Q: How does an antibody grip a site where serines, amides and charged side chains surround only a few hydrophobic ones? The target is Replication factor A protein 3 from Wallemia, and the binder is an Fv.

Target: MDVSTIYVNSSNLNNFIGTTVRLVGKVLKVNENVAMLESTDGGQISVTMNRESDYGHSKFVEIIGKVQSEFAVQEYTSIPLGDELDLGAIDRVIQVMLKHRDIF

Starting Fv: VH: EVQLVESGAEVKKPGSSVKVSCKASGGNFRNYAISWVRQAPGQGLEWMGRIIPAYDNTRYAQKFQGRVTITADESTSTAYMELSSLRSEDTAVYYCARFPVDPLSDNYGYWGQGTTVTVSS VL: QSALTQPASVSGSLGQSVTISCTGTSSDIGGGLFVSWYQQHPGKAPNLMIYDTIRSSGVSNRFSGSKSGNTASLTISGLQAEDEADYYCSSYDSSGNLVFGGGTKLTVL

In silico complex, binder last:
Amino acid sequence: MDVSTIYVNSSNLNNFIGTTVRLVGKVLKVNENVAMLESTDGGQISVTMNRESDYGHSKFVEIIGKVQSEFAVQEYTSIPLGDELDLGAIDRVIQVMLKHRDIF
Amino acid sequence: EVQLVESGAEVKKPGSSVKVSCKASGGNFRNYAISWVRQAPGQGLEWMGRIIPAYDNTRYAQKFQGRVTITADESTSTAYMELSSLRSEDTAVYYCARFPVDPLSDNYGYWGQGTTVTVSS
Amino acid sequence: QSALTQPASVSGSLGQSVTISCTGTSSDIGGGLFVSWYQQHPGKAPNLMIYDTIRSSGVSNRFSGSKSGNTASLTISGLQAEDEADYYCSSYDSSGNLVFGGGTKLTVL
């Protein structure tokens, strides 16, 4: 995990408004230039897709982007992650990383 | 469809506390923020704080820090806002609200009907 | 510390268009943070009209939102009597807390 750009989930998105984050999600639907993702904790995040984005029919994607609201991210780049991923396992790692960064 | 129903109007004396409830129906309660927003007579909207029930994750506006407590009960899908040490300037309508789950669907923003709290001696 | 500035009032004639502005800073609206627009009739809860620049579902296409620089705009075309209401914008302050503009009263002449 790149420690210079942190991973977040939907319940923590509000704490990072205006900053660049990483997130992992399952693509629920895409309409025009907006993708709705299921975050690792089960909540939903809307992603305004980069004009060049192509998720390659992948069910799962990693997004690097700027947090625009407690529910929305503007994509800078995306990485297709394929069709099989354990969101819960990833969320447990994200929670540990966030907890350690919040101690100080 | 998401609905937010608040408890009834209250008349309070200065120095007392009020606890307003907000029962949510429809949708996923635990993963979405419930905010509290108040509006004094003839005034604008003022955000007080919010809770994300999944982790009992709260955030309060600095103006209300120390006087407001926001809680949630997942078993009843109900959020609560308690405001203590009431003053006459706390007279307002208190709304609970939740942002849309999917901005591309048929959702309006979800707001409770408002709870009028009157603080008078 | 950011504040969202709205005109106190605007007016327009039936069938015309009006635009309500909401001006923030380079650290909020100008930084790409979402702006939402709410309509409030007297005695009622606010209704979400625009989520950033996207109409909330069920909202008439007479309502549109846009952003340019540090300013968001709500445009209402084909004004109708029921559009007479208070309109609020919202965004986030530097701490990530939700903030509202002061509100704009729209009068339909």

A: It has to satisfy the polar groups it buries while covering what nonpolar surface there is. All structures and outcomes here are computed, not measured. HC and LC mark the binder's heavy and light chains, each numbered sequentially, and the parent is the best design so far.

Q: What happens with LC G31E and LC Y92W?

A: Computed binding drops sharply. In the parent, LC G31 makes a backbone hydrogen bond to target K66, while LC Y92 lies against target I17, S69 and E70, hydrogen-bonding to the last. Both substitutions add bulk, but the mutant has no reliable placement to show which matters.

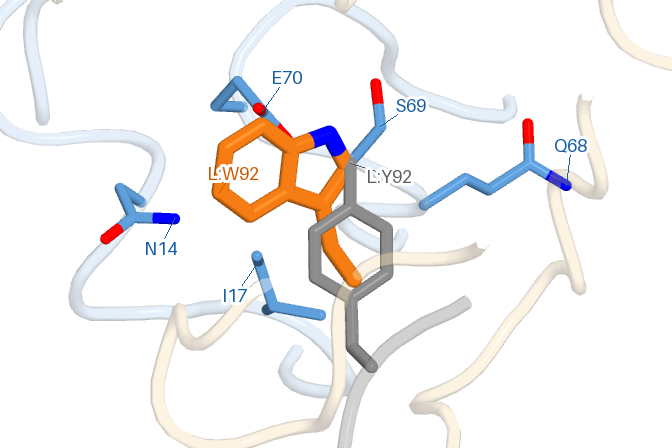
LC Y92W overlaid on the parent's pose, with the old side chain gray, the new orange, and target I17, S69 and E70 blue. Only one of the repeated predictions is pictured each time, with dashes for its possible hydrogen bonds; the text goes by what most predictions agree on, which may be fewer bonds.

Q: And HC N31S with LC G32N?

A: The pair is expected to reduce affinity greatly. HC N31 only grazes target D41, whereas the LC G32 backbone bonds to target Q68. Glycine may permit a loop shape that other residues disfavor, though the mutant's geometry is uncertain.

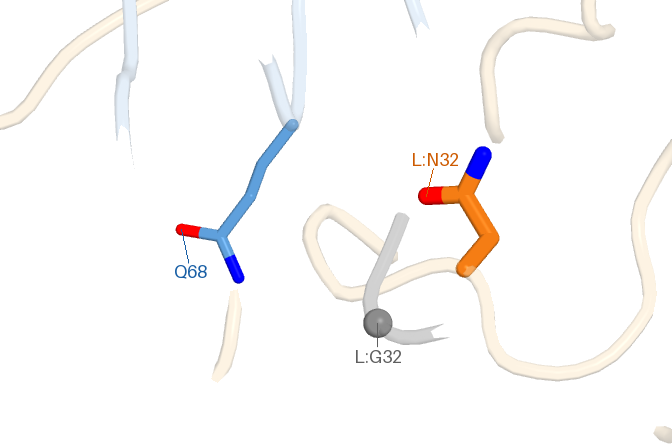
LC G32N on the parent's pose, beside target Q68.

Q: How about HC R50L with LC Y51A?

A: That mutant scores far below the parent and cannot be placed with confidence. HC R50 hydrogen-bonds to target N14, and the framework residue LC Y51 to target S69. Neither new side chain can make such bonds.

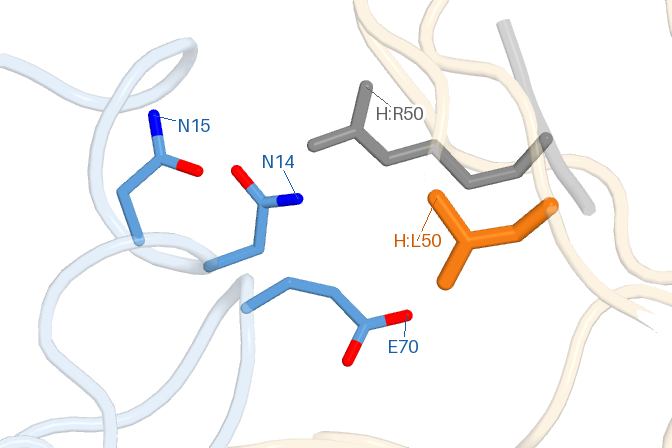
HC R50L with target N14, N15 and E70.

Q: What do HC N31D and LC Y92Q do?

A: The modelled interaction gets much weaker, leaving no dependable pose. Aspartate might repel target D41, which HC N31 brushes, and glutamine lacks the ring that LC Y92 lays across target I17, S69 and E70. Either could contribute.

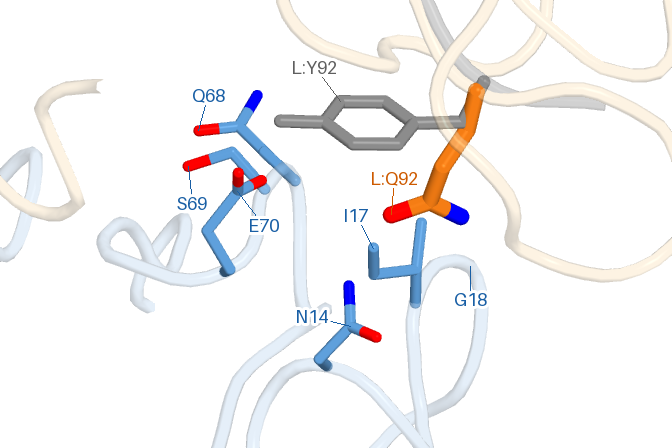
LC Y92Q on the parent's pose, near target I17, S69 and E70.

Q: What about HC Y55R and LC F34L?

A: They are predicted to be severely damaging. Two aromatic rings go: HC Y55 rests on target S11 and Q95, and LC F34 covers target Q68, S69 and A72 while pairing backbones with Q68. Where the replacements would sit is unresolved.

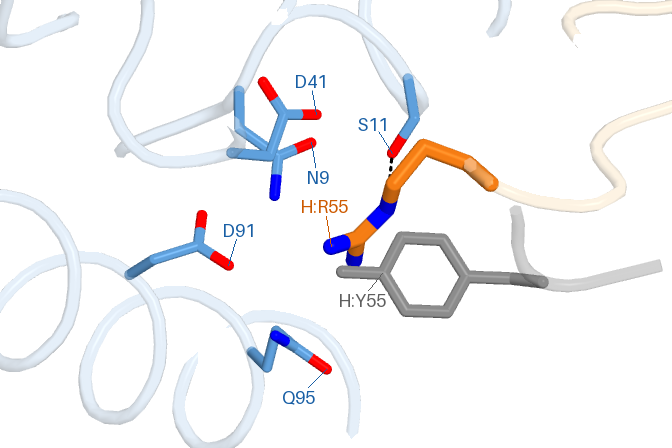
HC Y55R with target S11, D91 and Q95.

Q: And HC A33V with HC P103W?

A: Computed binding goes up, and this mutant becomes the parent. In CDR-H1, valine reaches target N14 where alanine has no steady contact. In CDR-H3, proline merely skims target M36, while tryptophan covers V34, M36 and S46. The added nonpolar contact plausibly outweighs HC D102 losing its packing against target M36.

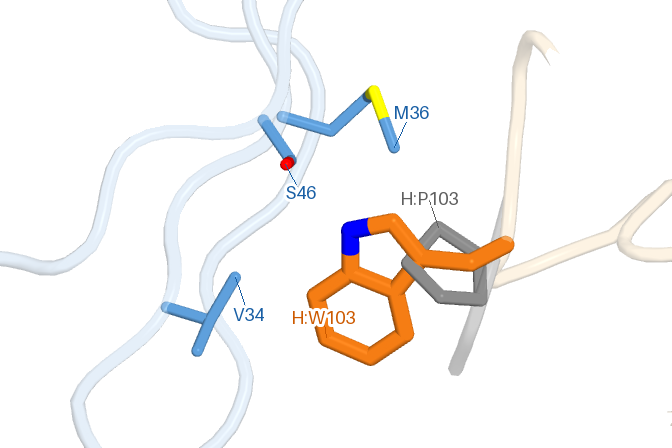
HC P103W with target V34, M36 and S46.

Q: How do LC F34I and LC Y51S fare?

A: They score below the parent. Isoleucine still touches target Q68 but loses phenylalanine's backbone bond and its contacts with S69 and A72; serine drops the bond to target S69. The binder shifts, and a new salt bridge from HC R50 to target E70 apparently cannot compensate.

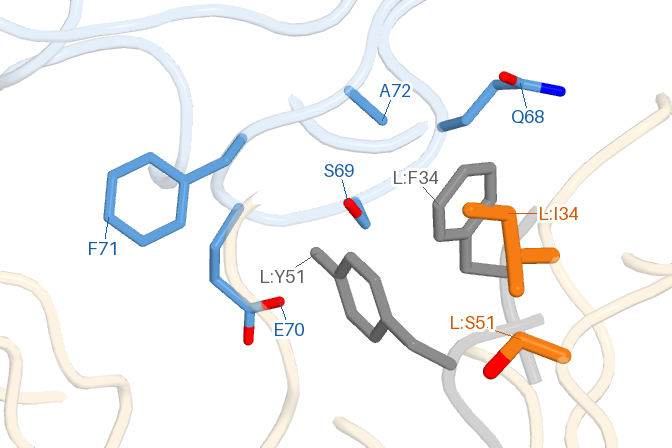
LC F34I and LC Y51S with target Q68, S69 and A72.

Q: What comes of LC G31W with LC Y92N?

A: Predicted affinity falls steeply, with no trustworthy pose. Tryptophan could crowd the backbone bond from LC G31 to target K66, and asparagine offers target I17, S69 and E70 less surface than tyrosine. Their effects cannot be separated.

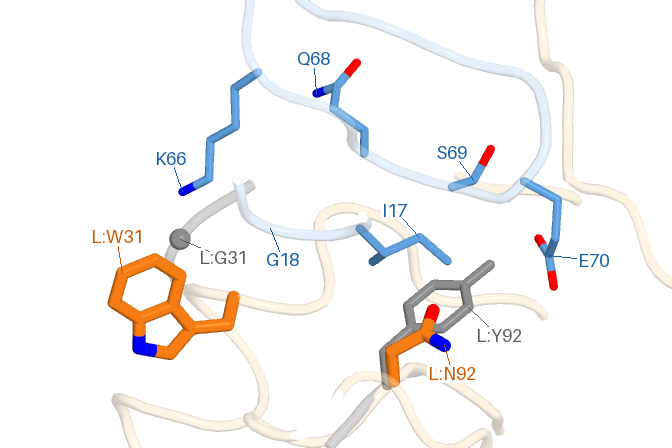
LC Y92N and LC G31W on the parent's pose, near target I17, K66 and E70.

Q: And HC P100E with HC W103M?

A: The modelled interaction gets much stronger, so both carry forward. Local contacts do not explain it: glutamate, like proline, hardly meets target F71, and methionine keeps only target S46 of tryptophan's partners. The whole binder shifts, however. HC V33 moves from target N14 onto E70 and F71, and HC R50 trades a hydrogen bond to target N15 for a salt bridge with E70. That seating may help, although a similar shift accompanies the lower-scoring LC F34I and LC Y51S pair.

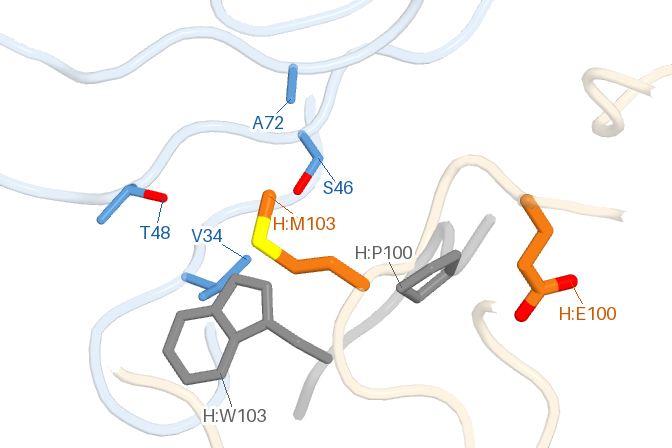
HC W103M and HC P100E, with the old binder overlaid on the new pose, near target V34, S46 and A72.

Q: What about HC M103L with LC F34Y?

A: The pair is expected to enhance affinity and gives the new parent. Leucine keeps methionine's contact with target S46 and adds A72. Phenylalanine by now touches only target Q68; tyrosine retains that, regains a backbone bond to it and reaches Q74. Both seem to fit the shifted interface more closely.

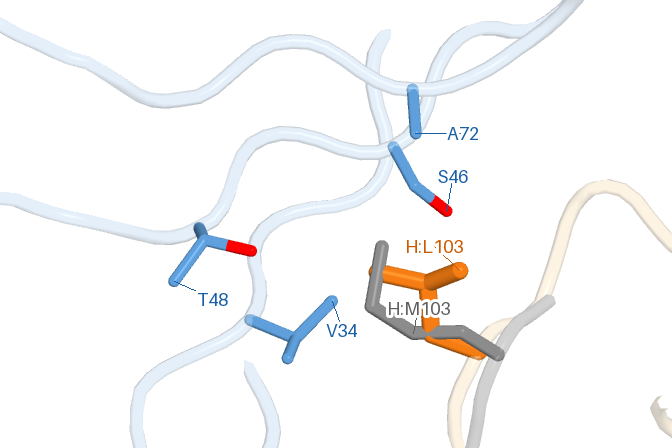
HC M103L with target V34, S46 and A72.

Q: How does HC L104F do with LC G32L?

A: Computed binding goes far down. HC L104 touches target N31, E32 and V34; phenylalanine leaves E32 but spreads to K29, V30, A35 and M36. Meanwhile, LC L32 loses glycine's backbone bond to target Q68 and finds no lasting partner. The wider aromatic contact either fails to repay that loss or is itself a poor fit.

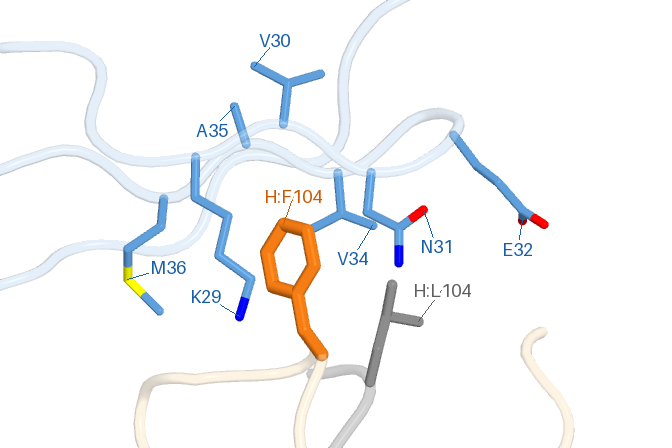
HC L104F with target K29, N31, V34 and M36.

Q: And HC Y55D with LC Y92L?

A: This mutant scores far below the parent, and its pose is unsettled. HC Y55 now hydrogen-bonds to target S10 and lies over S10 and S11, a job that short, charged aspartate may do poorly. Leucine also removes the LC Y92 hydroxyl, and with it the means to bond to target E70.

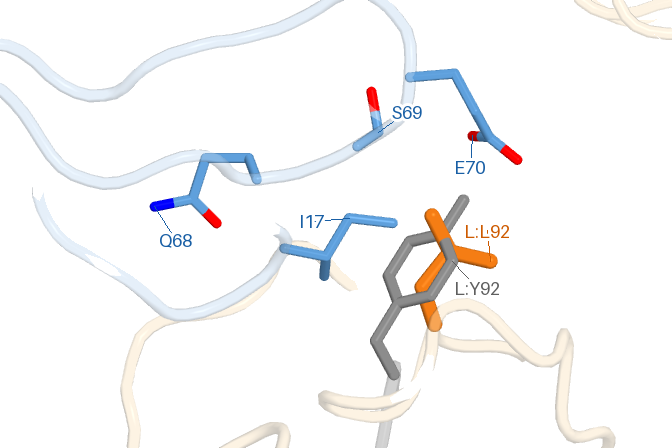
LC Y92L with target I17, S69 and E70.

Q: What follows from HC V33A and HC E100R?

A: A large loss of affinity is predicted. Alanine gives up valine's packing against target E70 and F71 and just brushes N14. Arginine gains a bond to the target Q44 backbone and fuller contact with F71, but the binder moves, breaking the salt bridge between HC R50 and target E70. This suggests that the arrangement around E70 outweighs those gains.

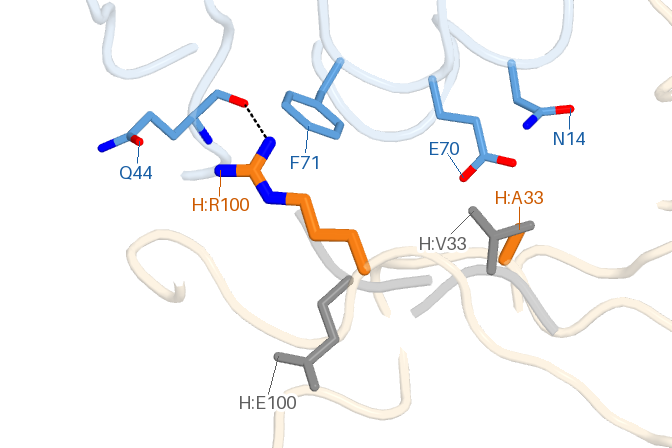
HC E100R and HC V33A, with the old binder overlaid on the new pose, near target Q44, E70 and F71.

Q: What about HC L103P with LC Y92L?

A: The pair is predicted to be tolerated, scoring about level, and the parent stays. Proline touches target V34 instead of S46 and A72. LC L92 keeps target I17 and S69 but loses E70, so that hydrogen bond looks dispensable here. This points toward HC Y55D as the likelier problem in the earlier LC Y92L mutant.

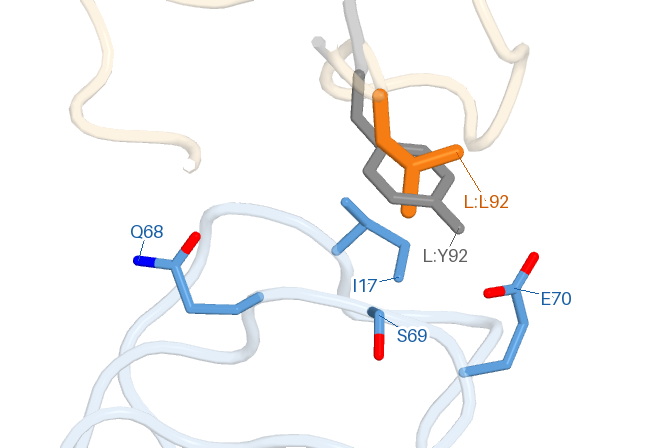
LC Y92L beside target I17, Q68, S69 and E70.

Q: And HC L103T with LC L33T?

A: The modelled interaction weakens. HC T103 swaps packing against target S46 and A72 for a hydrogen bond to S46, while HC V101 loses its backbone bond to that serine. LC T33 meets target I17 instead of G18 and Q68, and LC Y34 loses target Q74. The smaller polar side chains seem to cost more than they supply.

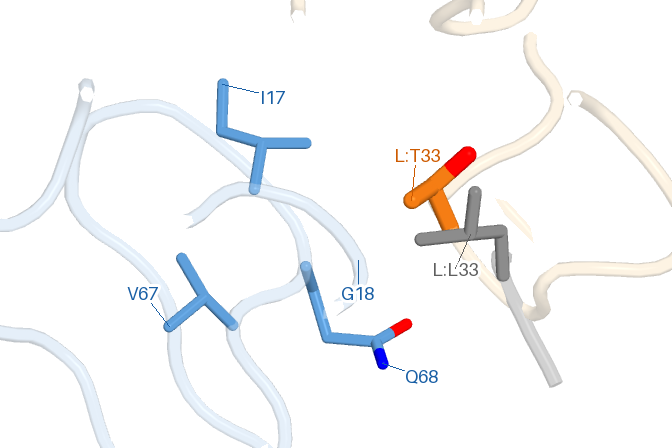
LC L33T with target I17, G18 and Q68.

Q: How do LC L33F and LC Y92W fare?

A: They are expected to reduce affinity sharply, and no credible pose emerges. LC L33 sits against target G18 and Q68, right beside the I17, S69 and E70 patch under LC Y92. Enlarging both may overfill that space.

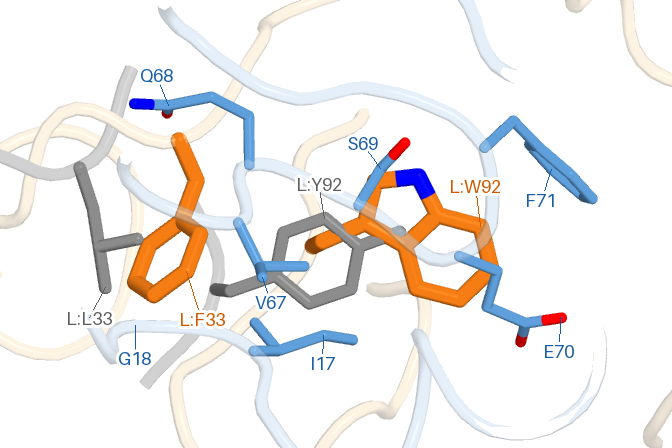
LC Y92W and LC L33F with target I17, G18, Q68 and E70.

Q: And HC Y55L with HC L104Y?

A: Computed binding falls a long way. Leucine cannot reproduce the hydrogen bond from HC Y55 to target S10, and tyrosine may be too large where HC L104 meets target N31, E32 and V34. Without a reliable pose, both remain inferences.

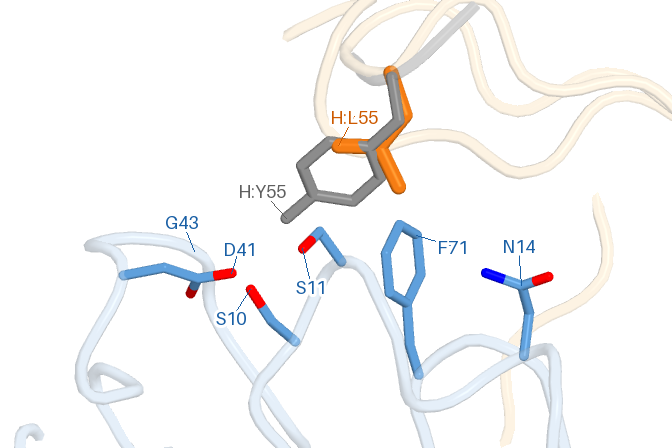
HC Y55L on the parent's pose, near target S10, S11 and N14.

Q: Which design ranks highest overall?

A: The one carrying HC A33V, HC P100E, HC P103L and LC F34Y. It scores far above the start, with a confidently predicted interface.

Its sequence: VH: EVQLVESGAEVKKPGSSVKVSCKASGGNFRNYVISWVRQAPGQGLEWMGRIIPAYDNTRYAQKFQGRVTITADESTSTAYMELSSLRSEDTAVYYCARFEVDLLSDNYGYWGQGTTVTVSS VL: QSALTQPASVSGSLGQSVTISCTGTSSDIGGGLYVSWYQQHPGKAPNLMIYDTIRSSGVSNRFSGSKSGNTASLTISGLQAEDEADYYCSSYDSSGNLVFGGGTKLTVL

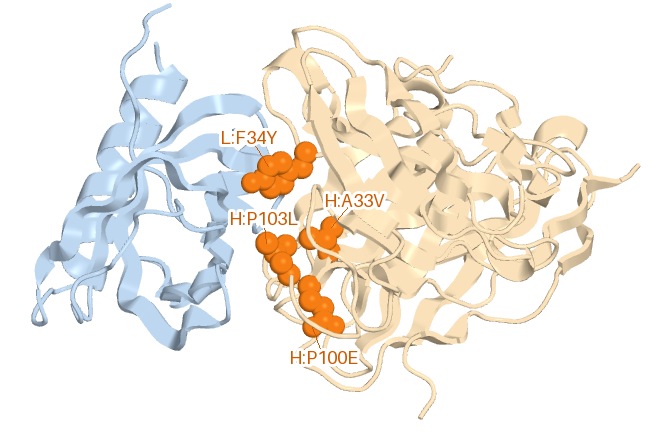
The whole complex, with the target pale blue, the binder pale orange and side chains that differ from the start as orange spheres.

Q: So what does this target want from a binder?

A: The predictions favor a close hold on the target stretch from K66 to Q74. LC G31, G32 and Y34 supply backbone hydrogen bonds to target K66 and Q68, with LC L33 packing alongside. Compact hydrophobic side chains at HC V33 and I52 cover target E70 and F71, and HC R50 matches the charge of E70. LC 92 covers target I17 and S69 with tyrosine or, in one pairing, leucine.

In CDR-H3, they favor aliphatic side chains at HC 101, 103 and 104, around target V34, M36 and S46, with HC D102 pairing with target K29. Glutamate at HC 100 accompanies the preferred pose despite little direct contact. In CDR-H2, HC Y55 offers target S10 both a ring and a hydrogen bond.

They disfavor mutants that replace the LC 31 or 32 glycine, remove HC Y55 or LC Y51, or put aromatics at HC 104 or tryptophan at LC 92. Since the substitutions come in pairs, each of these single-position preferences is provisional.